# A nanobody against the helical face of tubulin-specific chaperone A

The surface that this nanobody covered on tubulin-specific chaperone A was mostly helical. It ran along the first helix, spread onto neighbouring helices and took in the loop at the N-terminus. Whenever we speak of a structure or an effect on binding, we mean something computed, not measured.

Here is the target: MPPPSQLAIATSSVNRLLKEEASYHKELEQEEAKVQALKDKIDAGSEDENATYMLKQQQTALEQTKAVFEPLRQNIATAVEKLEEQLAVSEQLNAPQEQVQQAKETLAKGKATQTDA

And here is the starting nanobody: QVQLVESGGGLVQPGGSLRLSCAASGFNFEEYNMNWVRQPPGKGLEWVSGINVRKGVITYADSVEGRFTIIRDNDKKMVYLQMTSLKTEDTAVYYCAREGGYSSSDYYVGLQVEGQGTQVTVSS

Backbone model:
């Protein structure tokens, strides 16, 4: 079995990070909904003595999730740069067409996430 | 020296189950995110699943979510991939990968595939 090429590894590294980012976006949406539900409950006059404490706890969880995005975006940027480098090298060496096409598609996805800043 | 040794592959029928193992040595295992990747015949490398050092952060590719489970054992320095409901499309060489740094100064950015892999063949 030949070992995976550097192009294939760089492609998978970007895909790995993009999946992690998508997972955190889903988590963020769920946490925002929980915060809003607790706020609505308090605004409706809930007598649950723990509601304010639970809101504070949930807001802290939300901030922790928000904090992961900057370092993750930086890691994605670095992985995208490495993929660009490997793609350029691989095209000069006539790497397999399927791997090159997969890498180009992954590169486009990685760059798209960088333009949202 | 970083070593990752994959095992547990084999031939299985569709709908079957396998448990892959990855024995890690030569680094502080609990400080690194660990991943499974696979290479189907004639194709590029596909990321399958990851488990971070941060508690509770586990990710799966859409194609395996609900069927595969990644497990990490820091005491034994092992990563496992429990595979169920296997399909012919899961046929591949499976590699365990350490996730390296993402600094521009790192020679090995991202996933680090060190082992020989383990062959999984799903065939009727």
């Amino acid at each position: 079995m030949p070992p995976p090429s550097q192009l294939a590894i760089a492609t998978s590294s970007v895909n790995r990070l993009l999946k992690e980012e998508a997972s955190y976006h889903k988590e963020l949406e769920q946490e925002e909904a929980k915060v809003q539900a607790l706020k609505d409950k308090i605004d409706a006059g809930s007598e649950d003595e723990n509601a304010t404490y639970m809101l504070k706890q949930q807001q802290t969880a939300l901030e922790q999730t928000k904090a992961v995005f900057e370092p993750l975006r930086q890691n994605i940027a670095t992985a995208v740069e490495k993929l660009e480098e490997q793609l350029a090298v691989s095209e000069q060496l006539n790497a397999p067409q399927e791997q090159v096409q997969q890498a180009k598609e992954t590169l486009a996805k990685g760059k798209a996430t960088q333009t949202d800043a | 020296q970083v070593q990752l040794v994959e095992s547990g592959g084999g031939l299985v029928q569709p709908g079957g189950s396998l448990r892959l193992s990855c024995a890690a040595s030569g680094f502080n295992f609990e400080e690194y995110n660990m991943n499974w990747v696979r290479q189907p015949p004639g194709k590029g490398l596909e990321w399958v699943s990851g488990i971070n050092v941060r508690k509770g952060v586990i990710t799966y590719a859409d194609s395996v979510e609900g069927r595969f489970t990644i497990i990490r054992d820091n005491d034994k320095k092992m990563v496992y991939l429990q595979m169920t409901s296997l399909k012919t499309e899961d046929t591949a060489v499976y590699y365990c990968a350490r996730e390296g740094g993402y600094s521009s100064s790192d020679y090995y950015v991202g996933l680090q595939v060190e082992g020989q892999g383990t062959q999984v063949t799903v065939s009727s």

Residues are numbered sequentially along each chain, without an antibody numbering scheme.

In the starting model, the target's Arg16 formed a salt bridge with the binder's Glu99 and hydrogen bonds with its Asn35, Asn52 and Thr59. Toward the target's N-terminus, binder Leu45 lay against Pro4, Ala8 and Ile9. In the other direction, the nanobody's second binding loop, CDR2, met target Tyr24, while part of its long CDR3 reached across to target Thr78.

Each trial was compared with the parent, meaning the best design up to that point.

## Trial 1: L111W

L111W, in CDR3, was expected to reduce affinity sharply. The parent's leucine rested on target Ser12 and Ser13, with a backbone hydrogen bond to Ser13. The tryptophan variant could not be placed reliably on the target. Small serines let a partner come close to the helix, which may have left too little room for an indole ring.

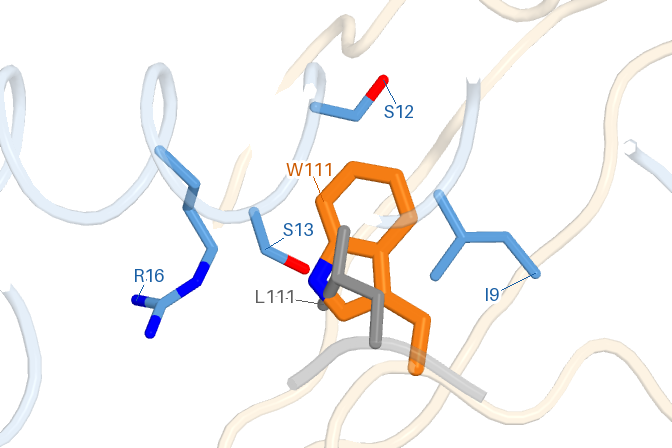
L111W beside target Ile9, Ser12, Ser13 and Arg16, with the old side chain in gray, the new one in orange and target residues in blue. Here and below, any dashes link polar atoms that lie close in one sampled model; a bond that most other predictions lack is treated as absent in the text.

## Trial 2: L111R

With L111R, a large reduction in affinity was again expected. No dependable arrangement replaced the leucine's fit against the two target serines. Arginine is long and positively charged, so both crowding and repulsion from nearby target Arg16 were plausible causes.

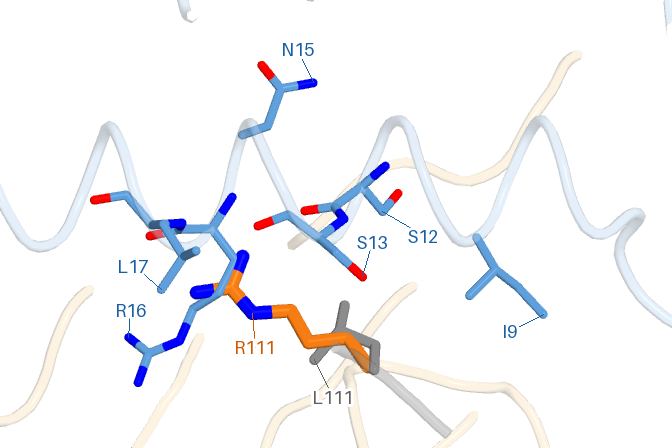
L111R laid onto the parent's pose, near target Ser12, Ser13, Asn15 and Arg16.

## Trial 3: G110S

One residue earlier, G110S was expected to reduce affinity greatly. Glycine only grazed target Ser13, and the serine variant's placement was uncertain, so contacts did not explain the loss. Glycine can adopt backbone angles that other residues disfavor, and CDR3 may have needed that freedom.

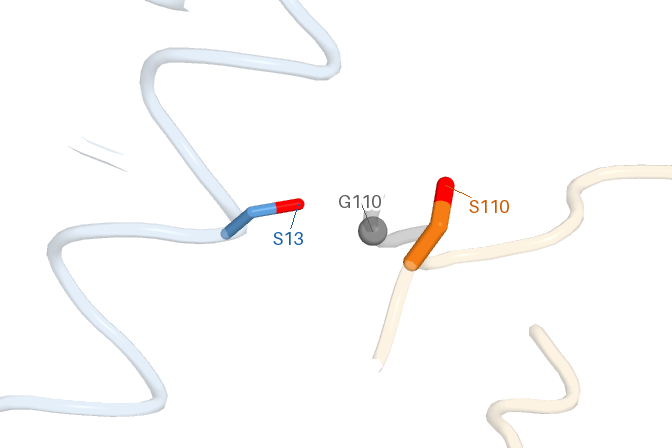
G110S next to target Ser13.

## Trial 4: N35D

N35D, at the end of CDR1, brought a steep reduction in expected affinity. Asparagine had hydrogen-bonded to target Arg16. Although aspartate could in principle form a salt bridge there, no convincing complex emerged. Binder Glu99 already paired with that arginine, and burying another acid may have cost more than it returned.

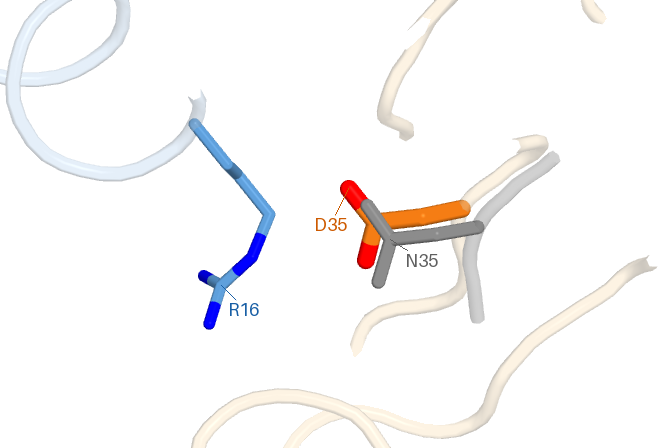
N35D with target Arg16.

## Trial 5: N33Y

The CDR1 mutation N33Y was expected to reduce affinity. Asn33 made only glancing contact with target Arg16, and the tyrosine variant had no well-defined position on the target. Perhaps the ring crowded the polar groups gathered around the arginine.

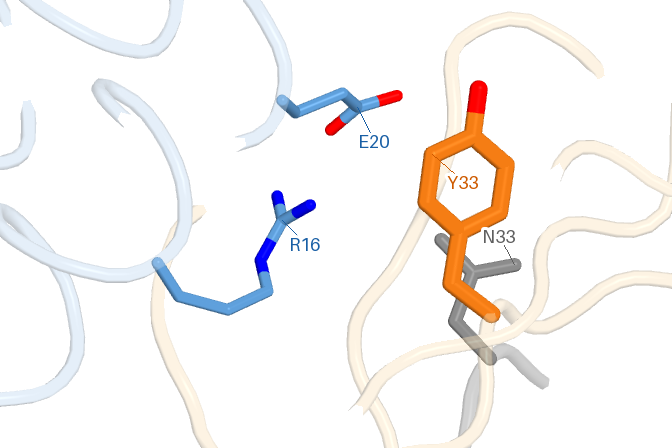
N33Y near target Arg16 and Glu20.

## Trial 6: N33D

At the same position, N33D was also expected to reduce affinity. The light touch on target Arg16 gave way to an uncertain complex. Aspartate is about the size of asparagine, but its charge may have been unwelcome near target Glu20. Together, the two mutations suggested a preference for a small, neutral residue.

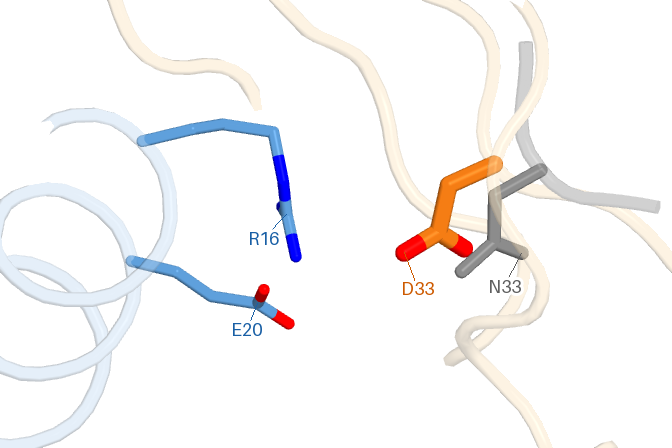
N33D alongside target Arg16 and Glu20.

## Trial 7: V109Y

Back in CDR3, V109Y was expected to reduce affinity severely. Valine had leaned against target Thr78 and Lys82, whereas tyrosine gave no trustworthy model of the interface. A compact side chain probably let the loop lie against this helix in a way that a long aromatic one could not.

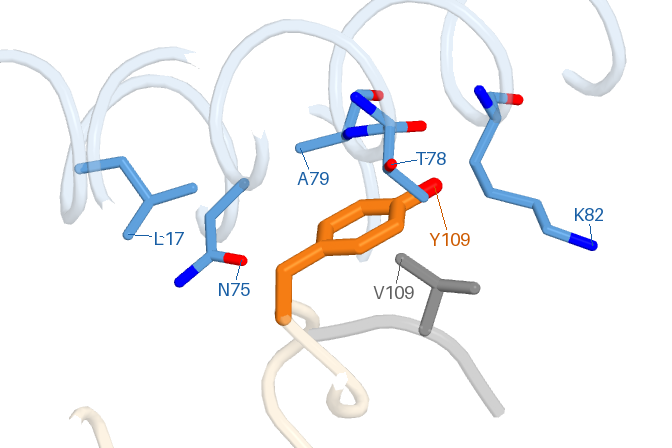
V109Y superimposed on the parent's pose, with target Leu17, Asn75, Thr78, Ala79 and Lys82.

## Trial 8: L111E

Expected affinity was much reduced by L111E. The leucine's packing on target Ser12 and Ser13 had no reliable counterpart in the variant, despite the opposite charge available on target Arg16. Aromatic, positive and negative replacements had now all fared badly, suggesting that the site suited a medium-sized aliphatic group.

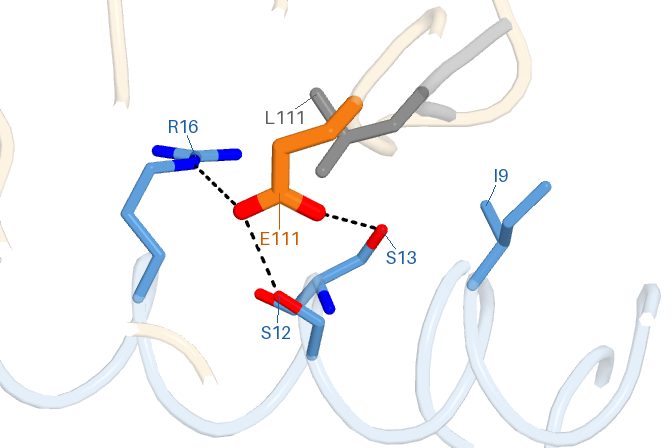
L111E among target Ile9, Ser12, Ser13 and Arg16.

## Trial 9: T59K

T59K, just beyond CDR2, was expected to reduce affinity by a wide margin. Threonine had supplied a hydrogen bond to target Arg16; with lysine, the binding geometry was unresolved. The mutation likely traded a partner of the arginine for a positive charge repelled by both it and target Lys19.

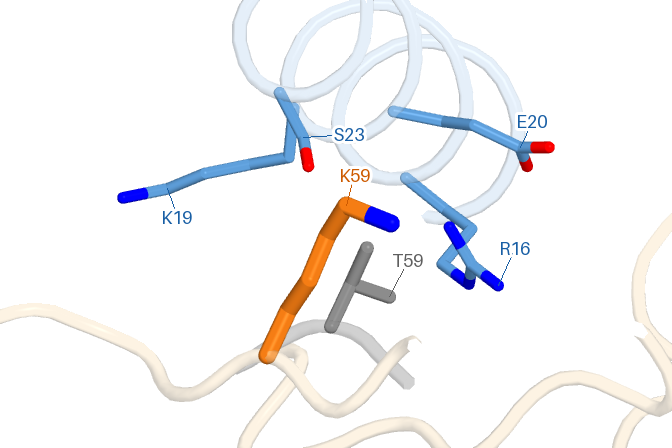
T59K with target Arg16, Lys19, Glu20 and Ser23.

## Trial 10: V113Y

For V113Y, at the end of CDR3, the expectation was reduced affinity. Valine sat against target Pro4 and Ile9, a nonpolar patch that it shared with binder Leu45. The variant's contacts could not be established, but tyrosine may have been too large for that shared space.

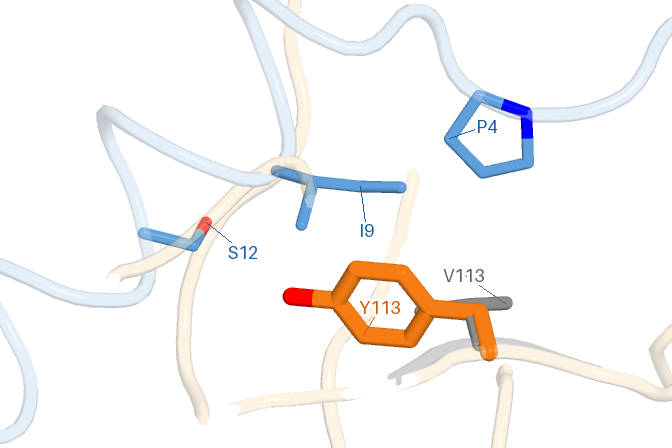
V113Y laid onto the parent's pose, beside target Pro4, Ile9 and Ser12.

## Trial 11: E99Q

E99Q, near the start of CDR3, was expected to reduce affinity. Glutamate lay against target Arg16 and formed a salt bridge with it, while sitting close to the like charge of target Glu20. Neutral glutamine left the pose in doubt, so the attraction apparently mattered more than the repulsion. None of the mutations so far was kept, and the starting design remained the parent.

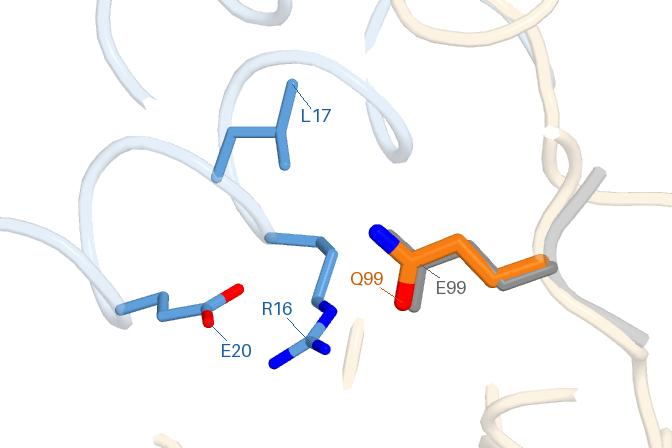
E99Q overlaid on the parent's pose, with target Arg16, Leu17 and Glu20.

## Trial 12: R54W

In CDR2, R54W was expected to enhance affinity. Arginine had made a hydrogen bond to target Tyr24, whereas tryptophan packed against both Tyr24 and Val68. A broad ring plausibly suited this aromatic and aliphatic surface better than a flexible, charged chain did.

Elsewhere, binder Trp47 gained a backbone hydrogen bond to target Ser12, and binder Asn52 gained a hydrogen bond to target Tyr24. This variant became the parent.

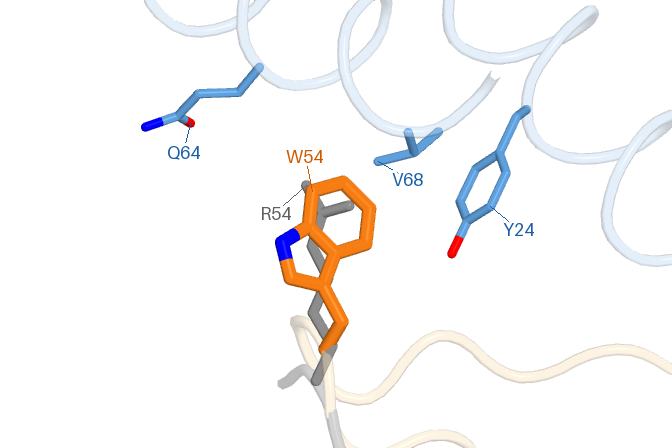
R54W with target Tyr24, Gln64 and Val68.

## Trial 13: V57K

Adding V57K, also in CDR2, enhanced the expected affinity further. Valine had simply rested on target Tyr24. Lysine kept that contact, added packing and a hydrogen bond with target Ser23, and formed a salt bridge with target Glu27. Its hydrocarbon stem seemed to do the valine's job while its charged tip reached a new partner.

Binder Lys55 also gained a hydrogen bond to target Gln64, although the one between binder Asn52 and target Tyr24 disappeared. The parent now carried R54W/V57K.

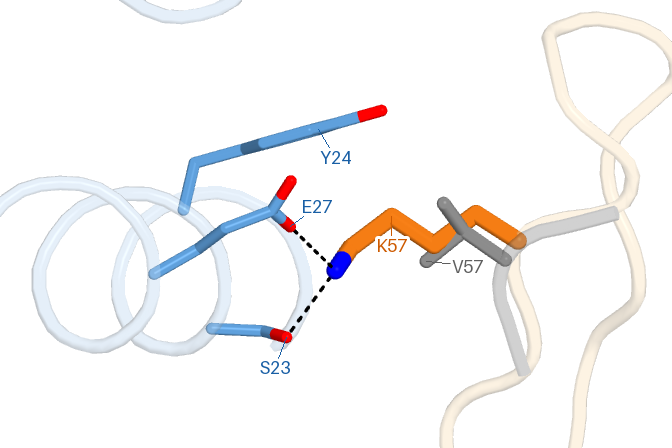
V57K beside target Ser23, Tyr24 and Glu27.

## Trial 14: N35L

On this parent, N35L was expected to reduce affinity. Asparagine both touched target Arg16 and hydrogen-bonded to it, while leucine kept only the packing. CDR3 contacts shifted too: binder Tyr108 settled against target Leu17, Asn75 and Ala79, and binder Val109 lost target Thr78.

Taken with N35D, the result suggested that position 35 needed to be polar but uncharged. Asn35 stayed.

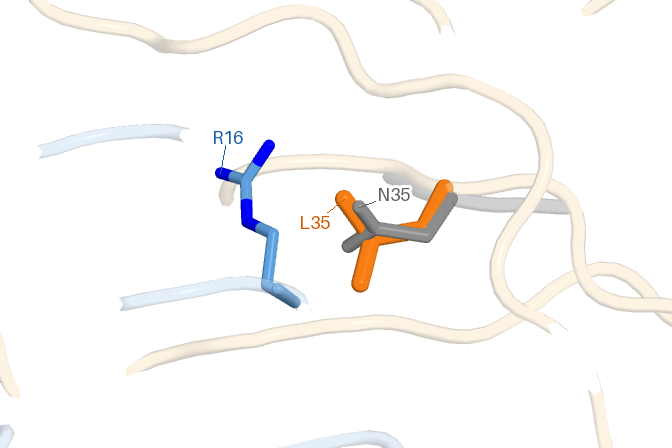
N35L next to target Arg16.

## Trial 15: K57G

A reduction in affinity was expected from K57G. Glycine made no lasting contact where lysine had engaged target Ser23, Tyr24 and Glu27. Target Gln64 also lost its packing with binder Trp54 and its hydrogen bond with binder Lys55, so removing the side chain may have loosened the surrounding loop. Lys57 was retained.

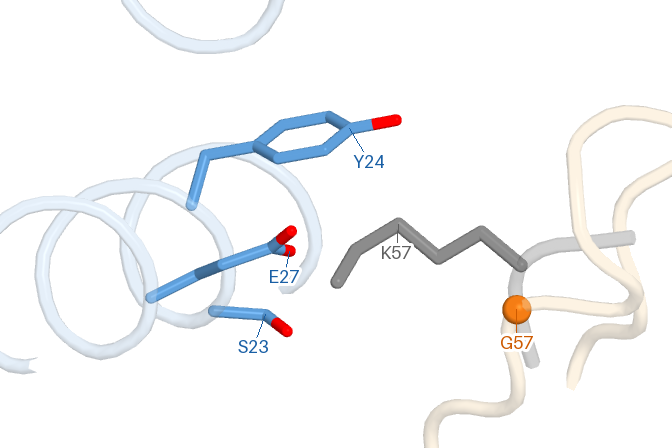
K57G with target Ser23, Tyr24 and Glu27.

## Trial 16: Y108D

Y108D, in CDR3, was expected to enhance affinity. Tyrosine had only brushed target Lys82, and aspartate made no persistent contact with the target, so direct interactions did not explain the gain. Binder Leu111 did acquire packing against target Arg16, which may have reflected a better-seated loop. The mutation was kept.

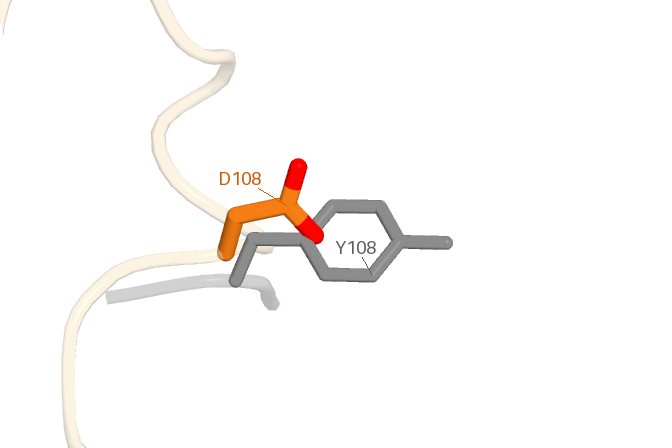
Y108D, with no target residue close enough to be drawn.

## The resulting design

The best design overall carried R54W/V57K/Y108D. Together, these mutations were expected to enhance affinity greatly over the start, and the interface was predicted with confidence.

Its sequence was: QVQLVESGGGLVQPGGSLRLSCAASGFNFEEYNMNWVRQPPGKGLEWVSGINVWKGKITYADSVEGRFTIIRDNDKKMVYLQMTSLKTEDTAVYYCAREGGYSSSDYDVGLQVEGQGTQVTVSS

Some unmutated CDR3 residues ended up with different partners. Binder Tyr102, initially against target Leu17, Asn75, Thr78 and Ala79, now lay on Glu20, Val68, Pro71 and Leu72 and hydrogen-bonded to Glu20. Binder Val109 covered target Asn75, Thr78 and Ala79, with a backbone hydrogen bond to Lys82. This rearrangement could not be assigned to any single mutation.

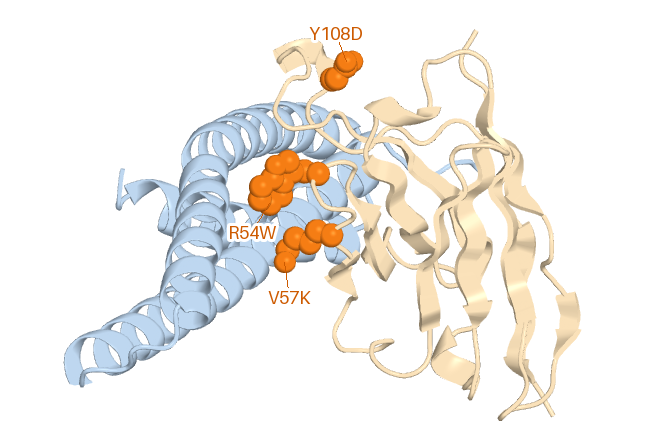
The whole final complex, with the target in pale blue, the binder in pale orange and the side chains of R54W/V57K/Y108D as orange spheres.

## What this target wants from a binder

So what should we take away? First, the predictions favored a closely matched polar setting for target Arg16: an acid at binder position 99, with neutral hydrogen-bonding partners at 35 and 59 and a small, neutral neighbour at 33. Binder Leu45, Trp47 and Asn52 also supported the modelled interface, though they were never varied.

Second, they favored aliphatic side chains of modest size where CDR3 lay against the target, namely Val109, Leu111 and Val113, with glycine at 110. At binder position 108, aspartate was preferred to tyrosine, probably for an indirect reason.

Third, around target Tyr24 they favored larger side chains: an aromatic ring at binder position 54 that extended to target Val68, and a lysine at 57 that reached target Ser23 and Glu27.

By the same predictions, the things to avoid were aromatic bulk at binder positions 33, 109, 111 and 113, new charges of either sign around target Arg16, and the loss of the polar contacts made by binder Asn35, Lys57 and Glu99.